The target, an NAD(P)-dependent dehydrogenase of the short-chain alcohol dehydrogenase family from Bacillota, has this sequence: MGKLDGKVAIITGSGQGLGLAYAMALAKEGAAITIAEFNEETGSAAAREINAGGGNALFVQCDVAKESEVQQVVKRTVEEFGTVDILINNAQASSTQLIVDTTEEHMELAWRTGTLGTLFFMKACFPYLKIKGGRIINTCSATGIEGMKTFAAYGSAKEAIRGLTKTAAREFGEYNITVNVVSPGALTPAAKSWRERDPEGYKATMAPVPLQRLGDPDGDIAPGIVFLASDDSRFMTGQTIYLDGGHTFGR

The starting minibinder, 68 residues long, has this one: MSEYKTFELTTSAGYVITLTIEVSDDDEGPITPTEFLDILEFLADNNVKPDVEDVLDVLFDVLKKNRR

Backbone model:
Amino acid sequence: MGKLDGKVAIITGSGQGLGLAYAMALAKEGAAITIAEFNEETGSAAAREINAGGGNALFVQCDVAKESEVQQVVKRTVEEFGTVDILINNAQASSTQLIVDTTEEHMELAWRTGTLGTLFFMKACFPYLKIKGGRIINTCSATGIEGMKTFAAYGSAKEAIRGLTKTAAREFGEYNITVNVVSPGALTPAAKSWRERDPEGYKATMAPVPLQRLGDPDGDIAPGIVFLASDDSRFMTGQTIYLDGGHTFGR
Amino acid sequence: MSEYKTFELTTSAGYVITLTIEVSDDDEGPITPTEFLDILEFLADNNVKPDVEDVLDVLFDVLKKNRR
């Protein structure tokens, strides 16, 4: 019996990458999954992969920057699975450039895909989450917390998500909904390629990181997401959680 | 003296985005190891397609300068 038996999860940006790793891990624990993904090819393939593995997944195409499409994801999820118990806001698109080169369009892209997309899904899911309680897991970044050259748009949008997380935690707590935000430090395909090409550089870069490695998506990162989606985290809300081997010591 | 290099990337969702990297000639290096890891997180968070070899080549060179 899985930790998430009978639960229904919506995961944004889950056609590939970490979002897909989350979807597969939650499905393995018994959750029904809606893959909310803009790319129809990767989104439909993700749902087929979960279903072929014995899970229960639905693909719904979604541009998270468009509230009507967000509402359609939630509608389709409730029609197929009857409820929403877990929301994971993982989708984001941003550019990086110096402040003096940052345009309104750069800010708008990061804001609409990250910050507004997160807001839109929390609003659309709330009527269902409030019935029996639930879990919201948002995504932030150390570049917002620490600041980094060229990261004005991305970092601002990610800090706005941390702000939304705290406010949502305070407003939704009375309905037994927890709202947390994660900053993952994962061994992605790009990072794997780097490690293969320069193992000494990887080792040197990881040496000051307390756990001395980037996290395996399936073995190190996704289990933390499963914990936050489960009853075991029922007393955690409003928190920023770093799943990064100690790369960032934040507040 | 700071110099910057910009890459045009495509996300899996089809957004065309840019990544701007400091490539200073200074021995202090423009990007710390911590900042290098943050760039890798950025690439992951934006679901950039895996064909990023040109970006990795520049990041390699910058990181090697920082180890001197």

At the site, the binder's second strand runs along target loop residues S94 to T96. Its first helix lies across target S141, M148, Y154 and H247, and its second helix meets target W194 and R197. All the structures here, and all the verdicts on binding, come from computation rather than measurement. Each trial mutates the working design, the best one so far.

Q: Does the D38F variant bind more tightly or more loosely than the starting design?

A: More tightly, by prediction. On the first helix, D38 touches target T143 and hydrogen-bonds to H247. Phenylalanine gives up that bond but lies against both residues and reaches target A142, E146 and M148. The ring probably covers this partly nonpolar patch better than a small charged group. D38F enters the working design.

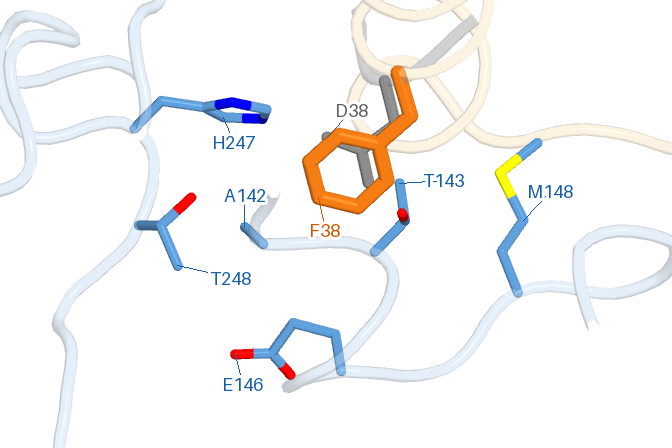
D38F is shown with the old side chain gray, the new one orange, and target residues including T143, M148 and H247 blue. In every panel, a dashed line is a polar contact in that particular model; only those that persist from model to model count as bonds in the text.

Q: Do Y4D and A13I compromise binding?

A: Yes, they are predicted to. Y4, on the first strand, rests on target L98 and T150, and loop residue A13 on target F38. The variant cannot be placed reliably, so its contacts are unknown.

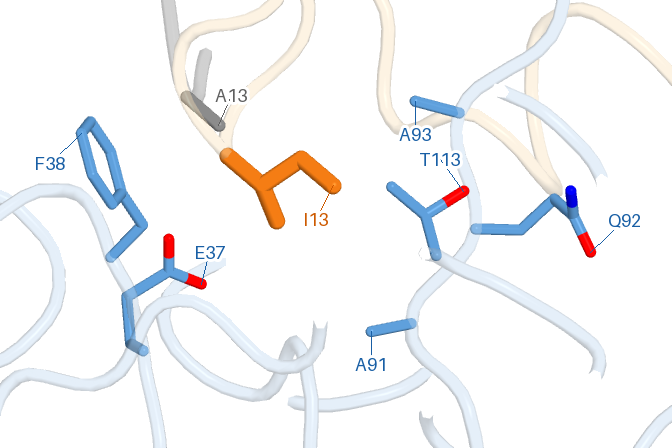
A13I is shown with target E37, F38 and A93.

Q: What do D45I and R67H do to binding?

A: They leave computed binding about unchanged and are not kept. First-helix D45 loses its hydrogen bond to target Y154 and salt bridge to K158, while isoleucine reaches target T139 and P184. Second-helix R67 loses its bridge to target D198. New packing may offset the lost polar bonds.

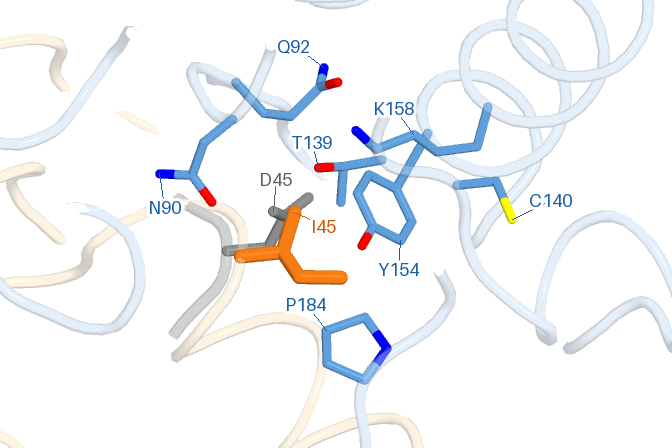
D45I is shown with target T139, Y154, K158 and P184.

Q: Is the version with A13H and D45I a better binder?

A: No, it is modelled as poorer. H13 adds a hydrogen bond to target E37, but I45 again forfeits aspartate's polar bonds, now without reaching target T139 or P184, and binder N47 leaves target Q16. Either mutation could be responsible.

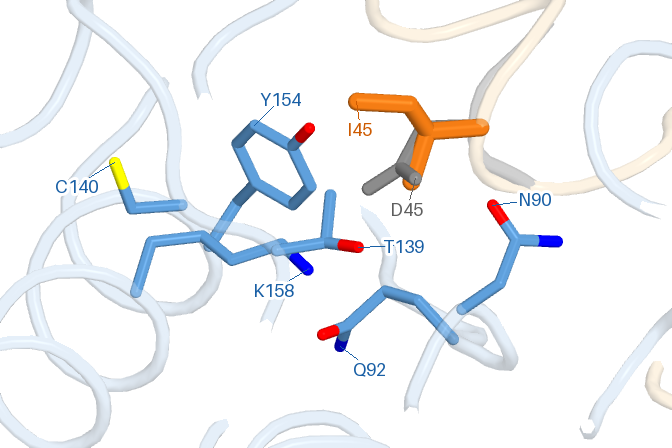
D45I is shown with target Q92, Y154 and K158.

Q: Does E35N tighten or loosen binding?

A: It loosens predicted binding. Both side chains touch target M148 from the first helix, so the contacts do not explain the loss.

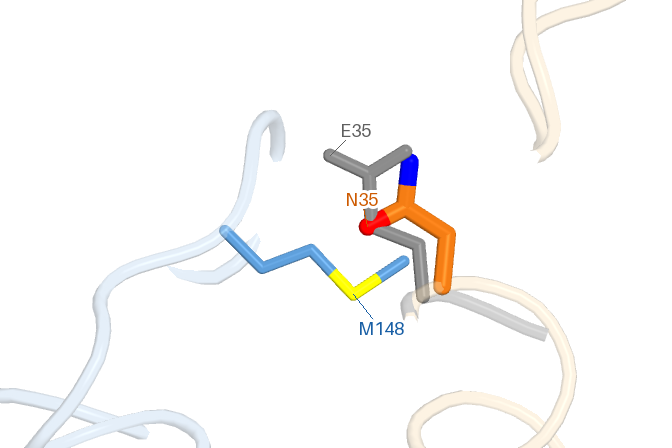
E35N is shown beside target M148.

Q: Does N47S compromise binding?

A: No, it is expected to match the working design, which stays as it is. This loop residue trades packing against target Q16 for a hydrogen bond to it, apparently an even exchange.

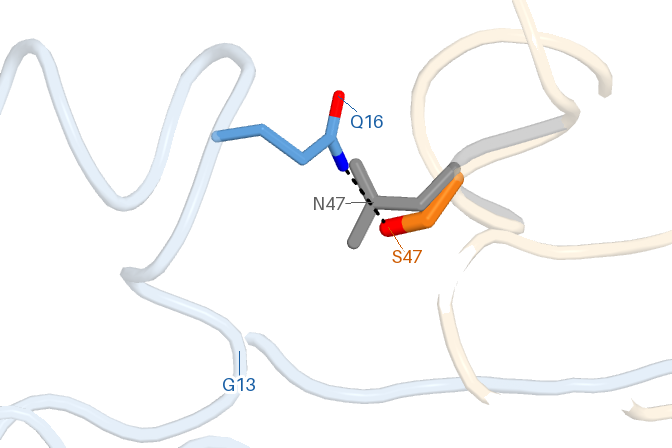
N47S is shown with target G13 and Q16.

Q: How do Y4I and E35S affect binding?

A: They impair it in the model. I4 keeps target L98 but loses T150, while S35 still touches target M148. Shorter side chains may cover these loops less well, though the two effects cannot be separated.

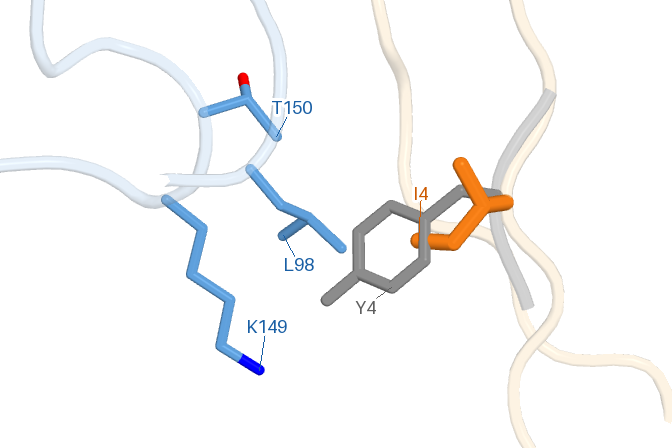
Y4I is shown with target L98, K149 and T150.

Q: Do S24E and F36V make a better binder?

A: Yes, by prediction, and both are carried forward. Position 24, on the second strand, has no lasting target contact either way. First-helix position 36 switches from target W194 to T205, while binder D25 gains a salt bridge to target K149 and binder P33 reaches target P208. The smaller valine may let the helix settle differently, but it is not tested alone.

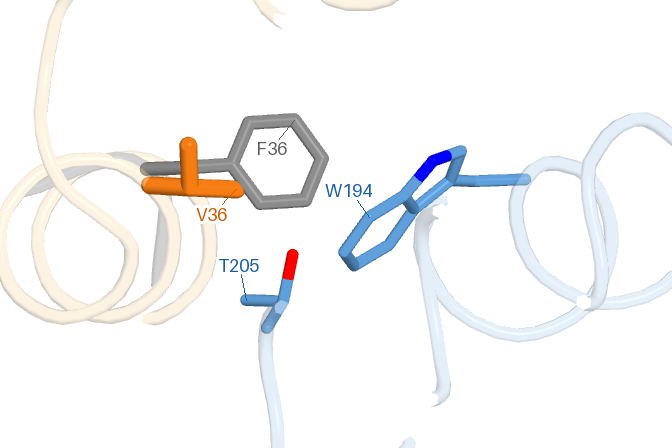
F36V is shown with target W194 and T205.

Q: With L19K and D57S, is binding tighter or looser?

A: Far looser, the prediction says. Second-strand L19 only grazes target T96, while second-helix D57 forms a salt bridge with target R197. Serine cannot supply that charge, but without a trustworthy placement of the variant the cause stays uncertain.

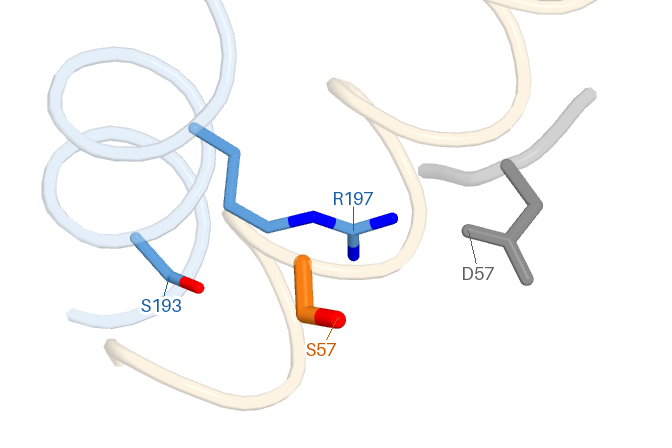
D57S is shown with target S193 and R197, the variant overlaid on the earlier design's pose.

Q: Do L19Q and N46H compromise binding?

A: Yes, predicted binding falls sharply. Q19 hydrogen-bonds to target T96, and first-helix H46 keeps asparagine's bond to the target S94 backbone while adding contacts that include target Q92 and Y154. However, binder T20 loses its backbone hydrogen bond to target T150. The added bulk may disturb the fit, or the fold may need L19.

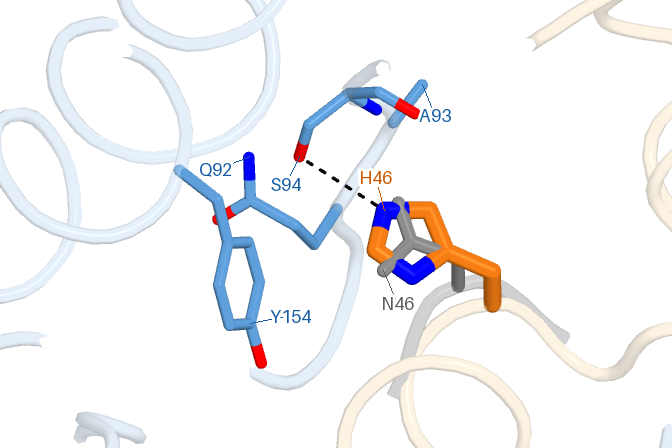
N46H is shown with target Q92, A93, S94 and Y154.

Q: What do Y15R, T18E and F60E do to binding?

A: They enhance computed binding, and all join the working design. On the second strand, R15 turns tyrosine's hydrogen bond with target D63 into a salt bridge, at some cost in packing, and E18 preserves the backbone bonds to target S95 and T96. Second-helix E60 still touches target W194 and gains a bridge to R197, despite the nearby negative charge of target D198. Charge pairing plausibly helps, though no single mutation can take the credit.

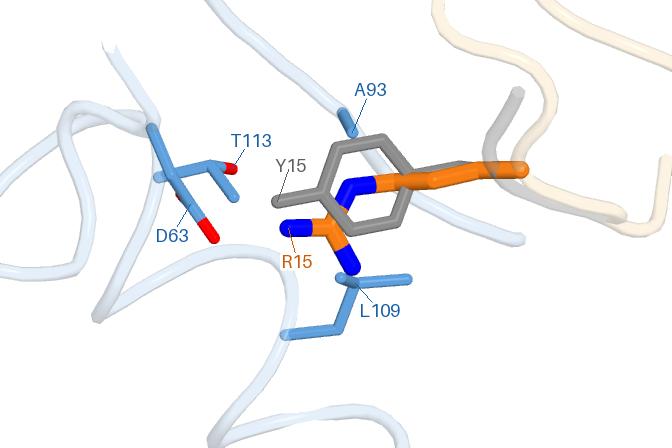
Y15R is shown with target D63, A93, L109 and T113.

Q: Is the K65R version a better binder?

A: No, it is predicted to be on par, and is not kept. Neither side chain at this second-helix position engages the target consistently.

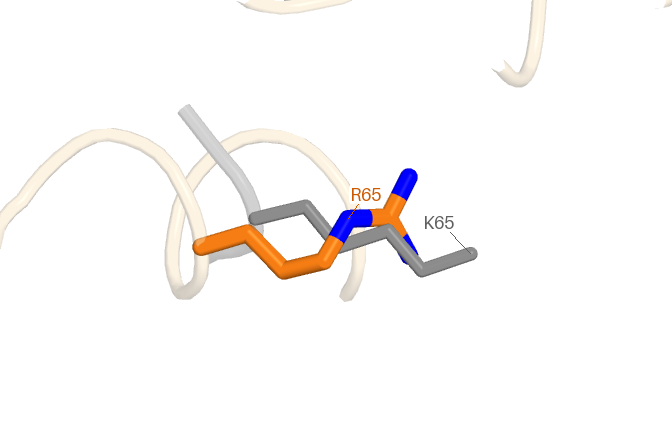
K65R is shown with no target residue near enough to draw.

Q: Do F42N, L43V and D57L tighten or loosen binding?

A: They are expected to loosen it greatly. On the first helix, F42 nestles among target S94, T96, F151 and Y154, and L43 brushes target A190. Losing the ring, or binder D57's bridge to target R197, could be costly, but the variant's position is too uncertain to tell.

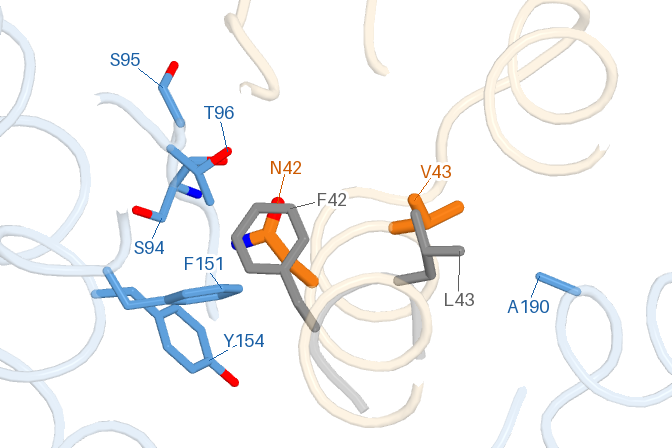
F42N and L43V are shown with target T96, F151, Y154 and A190.

Q: Do P30A and N47H compromise binding?

A: No, they are a predicted improvement, and both are kept. Loop position 30 makes no persistent target contact before or after. H47 retains a hydrogen bond to target Q16, touches G13 and bonds to the target N90 backbone. That reach may explain the gain, although P30A could contribute.

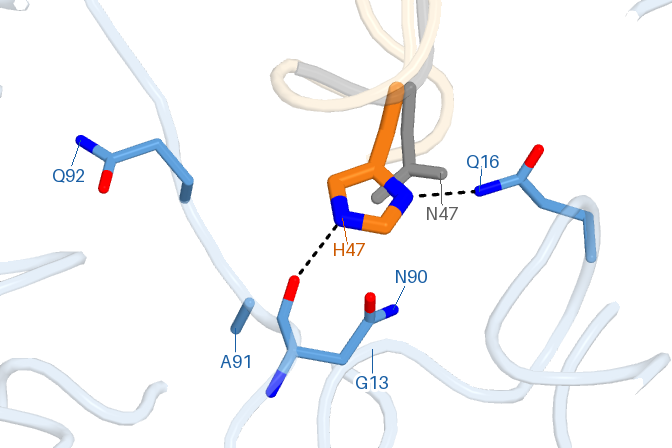
N47H is shown with target G13, Q16 and N90.

Q: What happens to binding with V36S, N46L and E60D?

A: It is severely impaired in the model. S36 scarcely reaches target T205, L46 loses asparagine's hydrogen bonds to target S94, and the shorter D60 loses target W194 and R197 while staying near the like-charged D198. Any of these could matter.

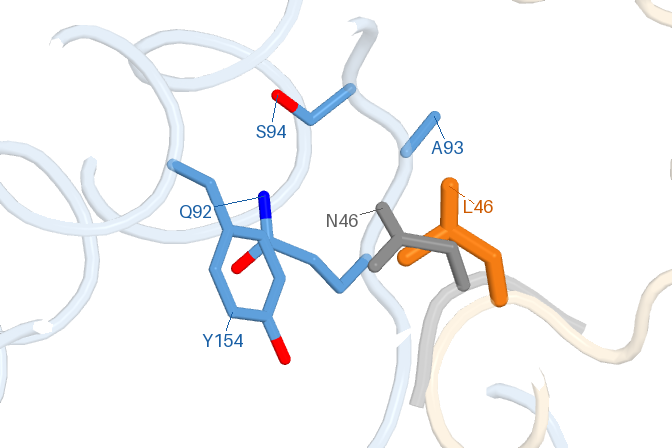
N46L is shown with target Q92, A93, S94 and Y154.

Q: Does I17K give a better binder?

A: No, a far poorer one, by prediction. This second-strand residue still touches target S94 and adds L109, but binder R15 loses target L109 and binder H47 loses its bond to target N90. Lysine probably brings charge into a snug spot and unsettles its neighbours.

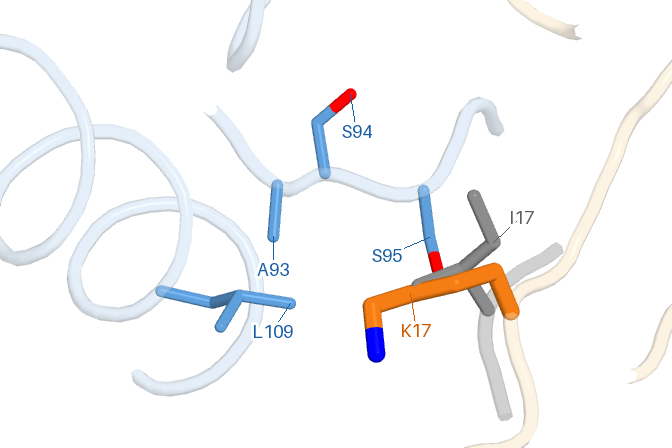
I17K is shown with target S94 and L109.

Q: Is the D51G variant's grip tighter or looser?

A: Neither; it is predicted to bind about as well, and is not adopted. This loop position has no stable target contact with either residue.

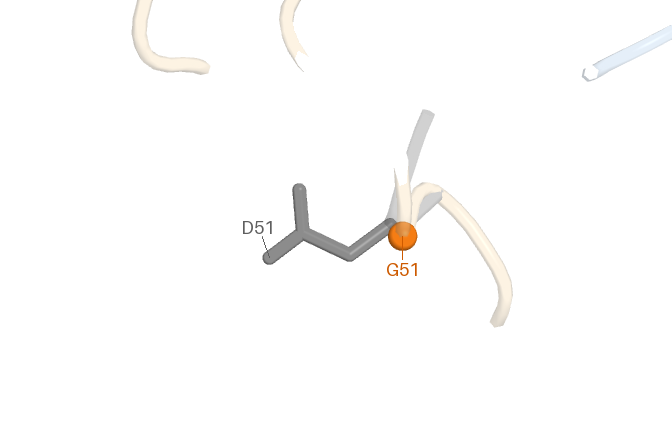
D51G is shown with no target residue near enough to draw.

Q: Do E41K and R67E compromise binding?

A: Yes, heavily, according to the computation. First-helix E41 hydrogen-bonds to target S141, and binder R67 pairs with target D198 beside E200. Reversing the charges plausibly spoils these partnerships, though no dependable structure of the variant complex confirms it.

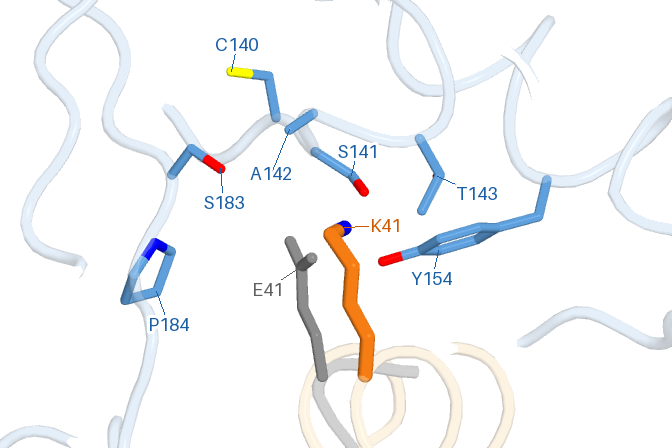
E41K is shown with target S141, T143 and Y154, the variant overlaid on the earlier design's pose.

The best design carries Y15R, T18E, S24E, P30A, F36V, D38F, N47H and F60E, and is predicted to bind far better than the start: MSEYKTFELTTSAGRVIELTIEVEDDDEGAITPTEVLFILEFLADNHVKPDVEDVLDVLEDVLKKNRR

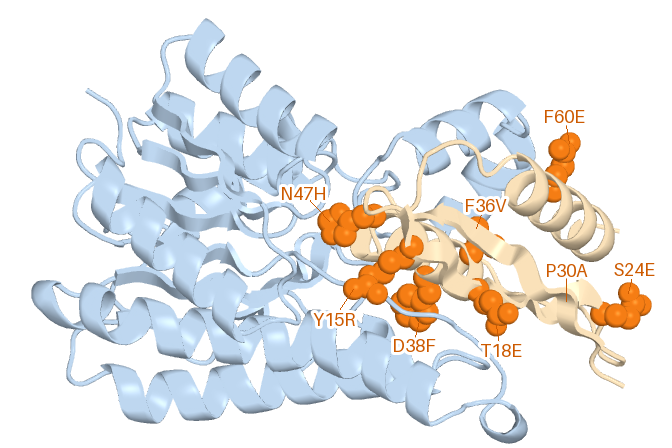
The final complex shows the target pale blue, the binder pale orange, and side chains that differ from the start as orange spheres.

What, then, does this target want? The predictions favor a strand whose backbone at binder positions 18 and 20 bonds to target S95, T96 and T150, with nonpolar I17 and aromatic Y4 nearby. On the first helix they favor aromatic F38 against target T143, M148 and H247, and F42 against target F151 and Y154, alongside compact V36, glutamates at 35 and 41, and hydrogen-bonding N46. Binder H47 suits the target's Q16 and N90, while acidic D57 and E60 suit target R197, and basic R67 pairs with target D198.

Many of these preferences rest on combined mutations, and the clearest single ones are at binder positions 17, 35 and 38. The predictions argue against lysine at 17 and a shorter side chain at 35, and more tentatively against bulk at 13, polar residues at 19, replacing F42, N46 or D57, and reversing the charges at 41 and 67.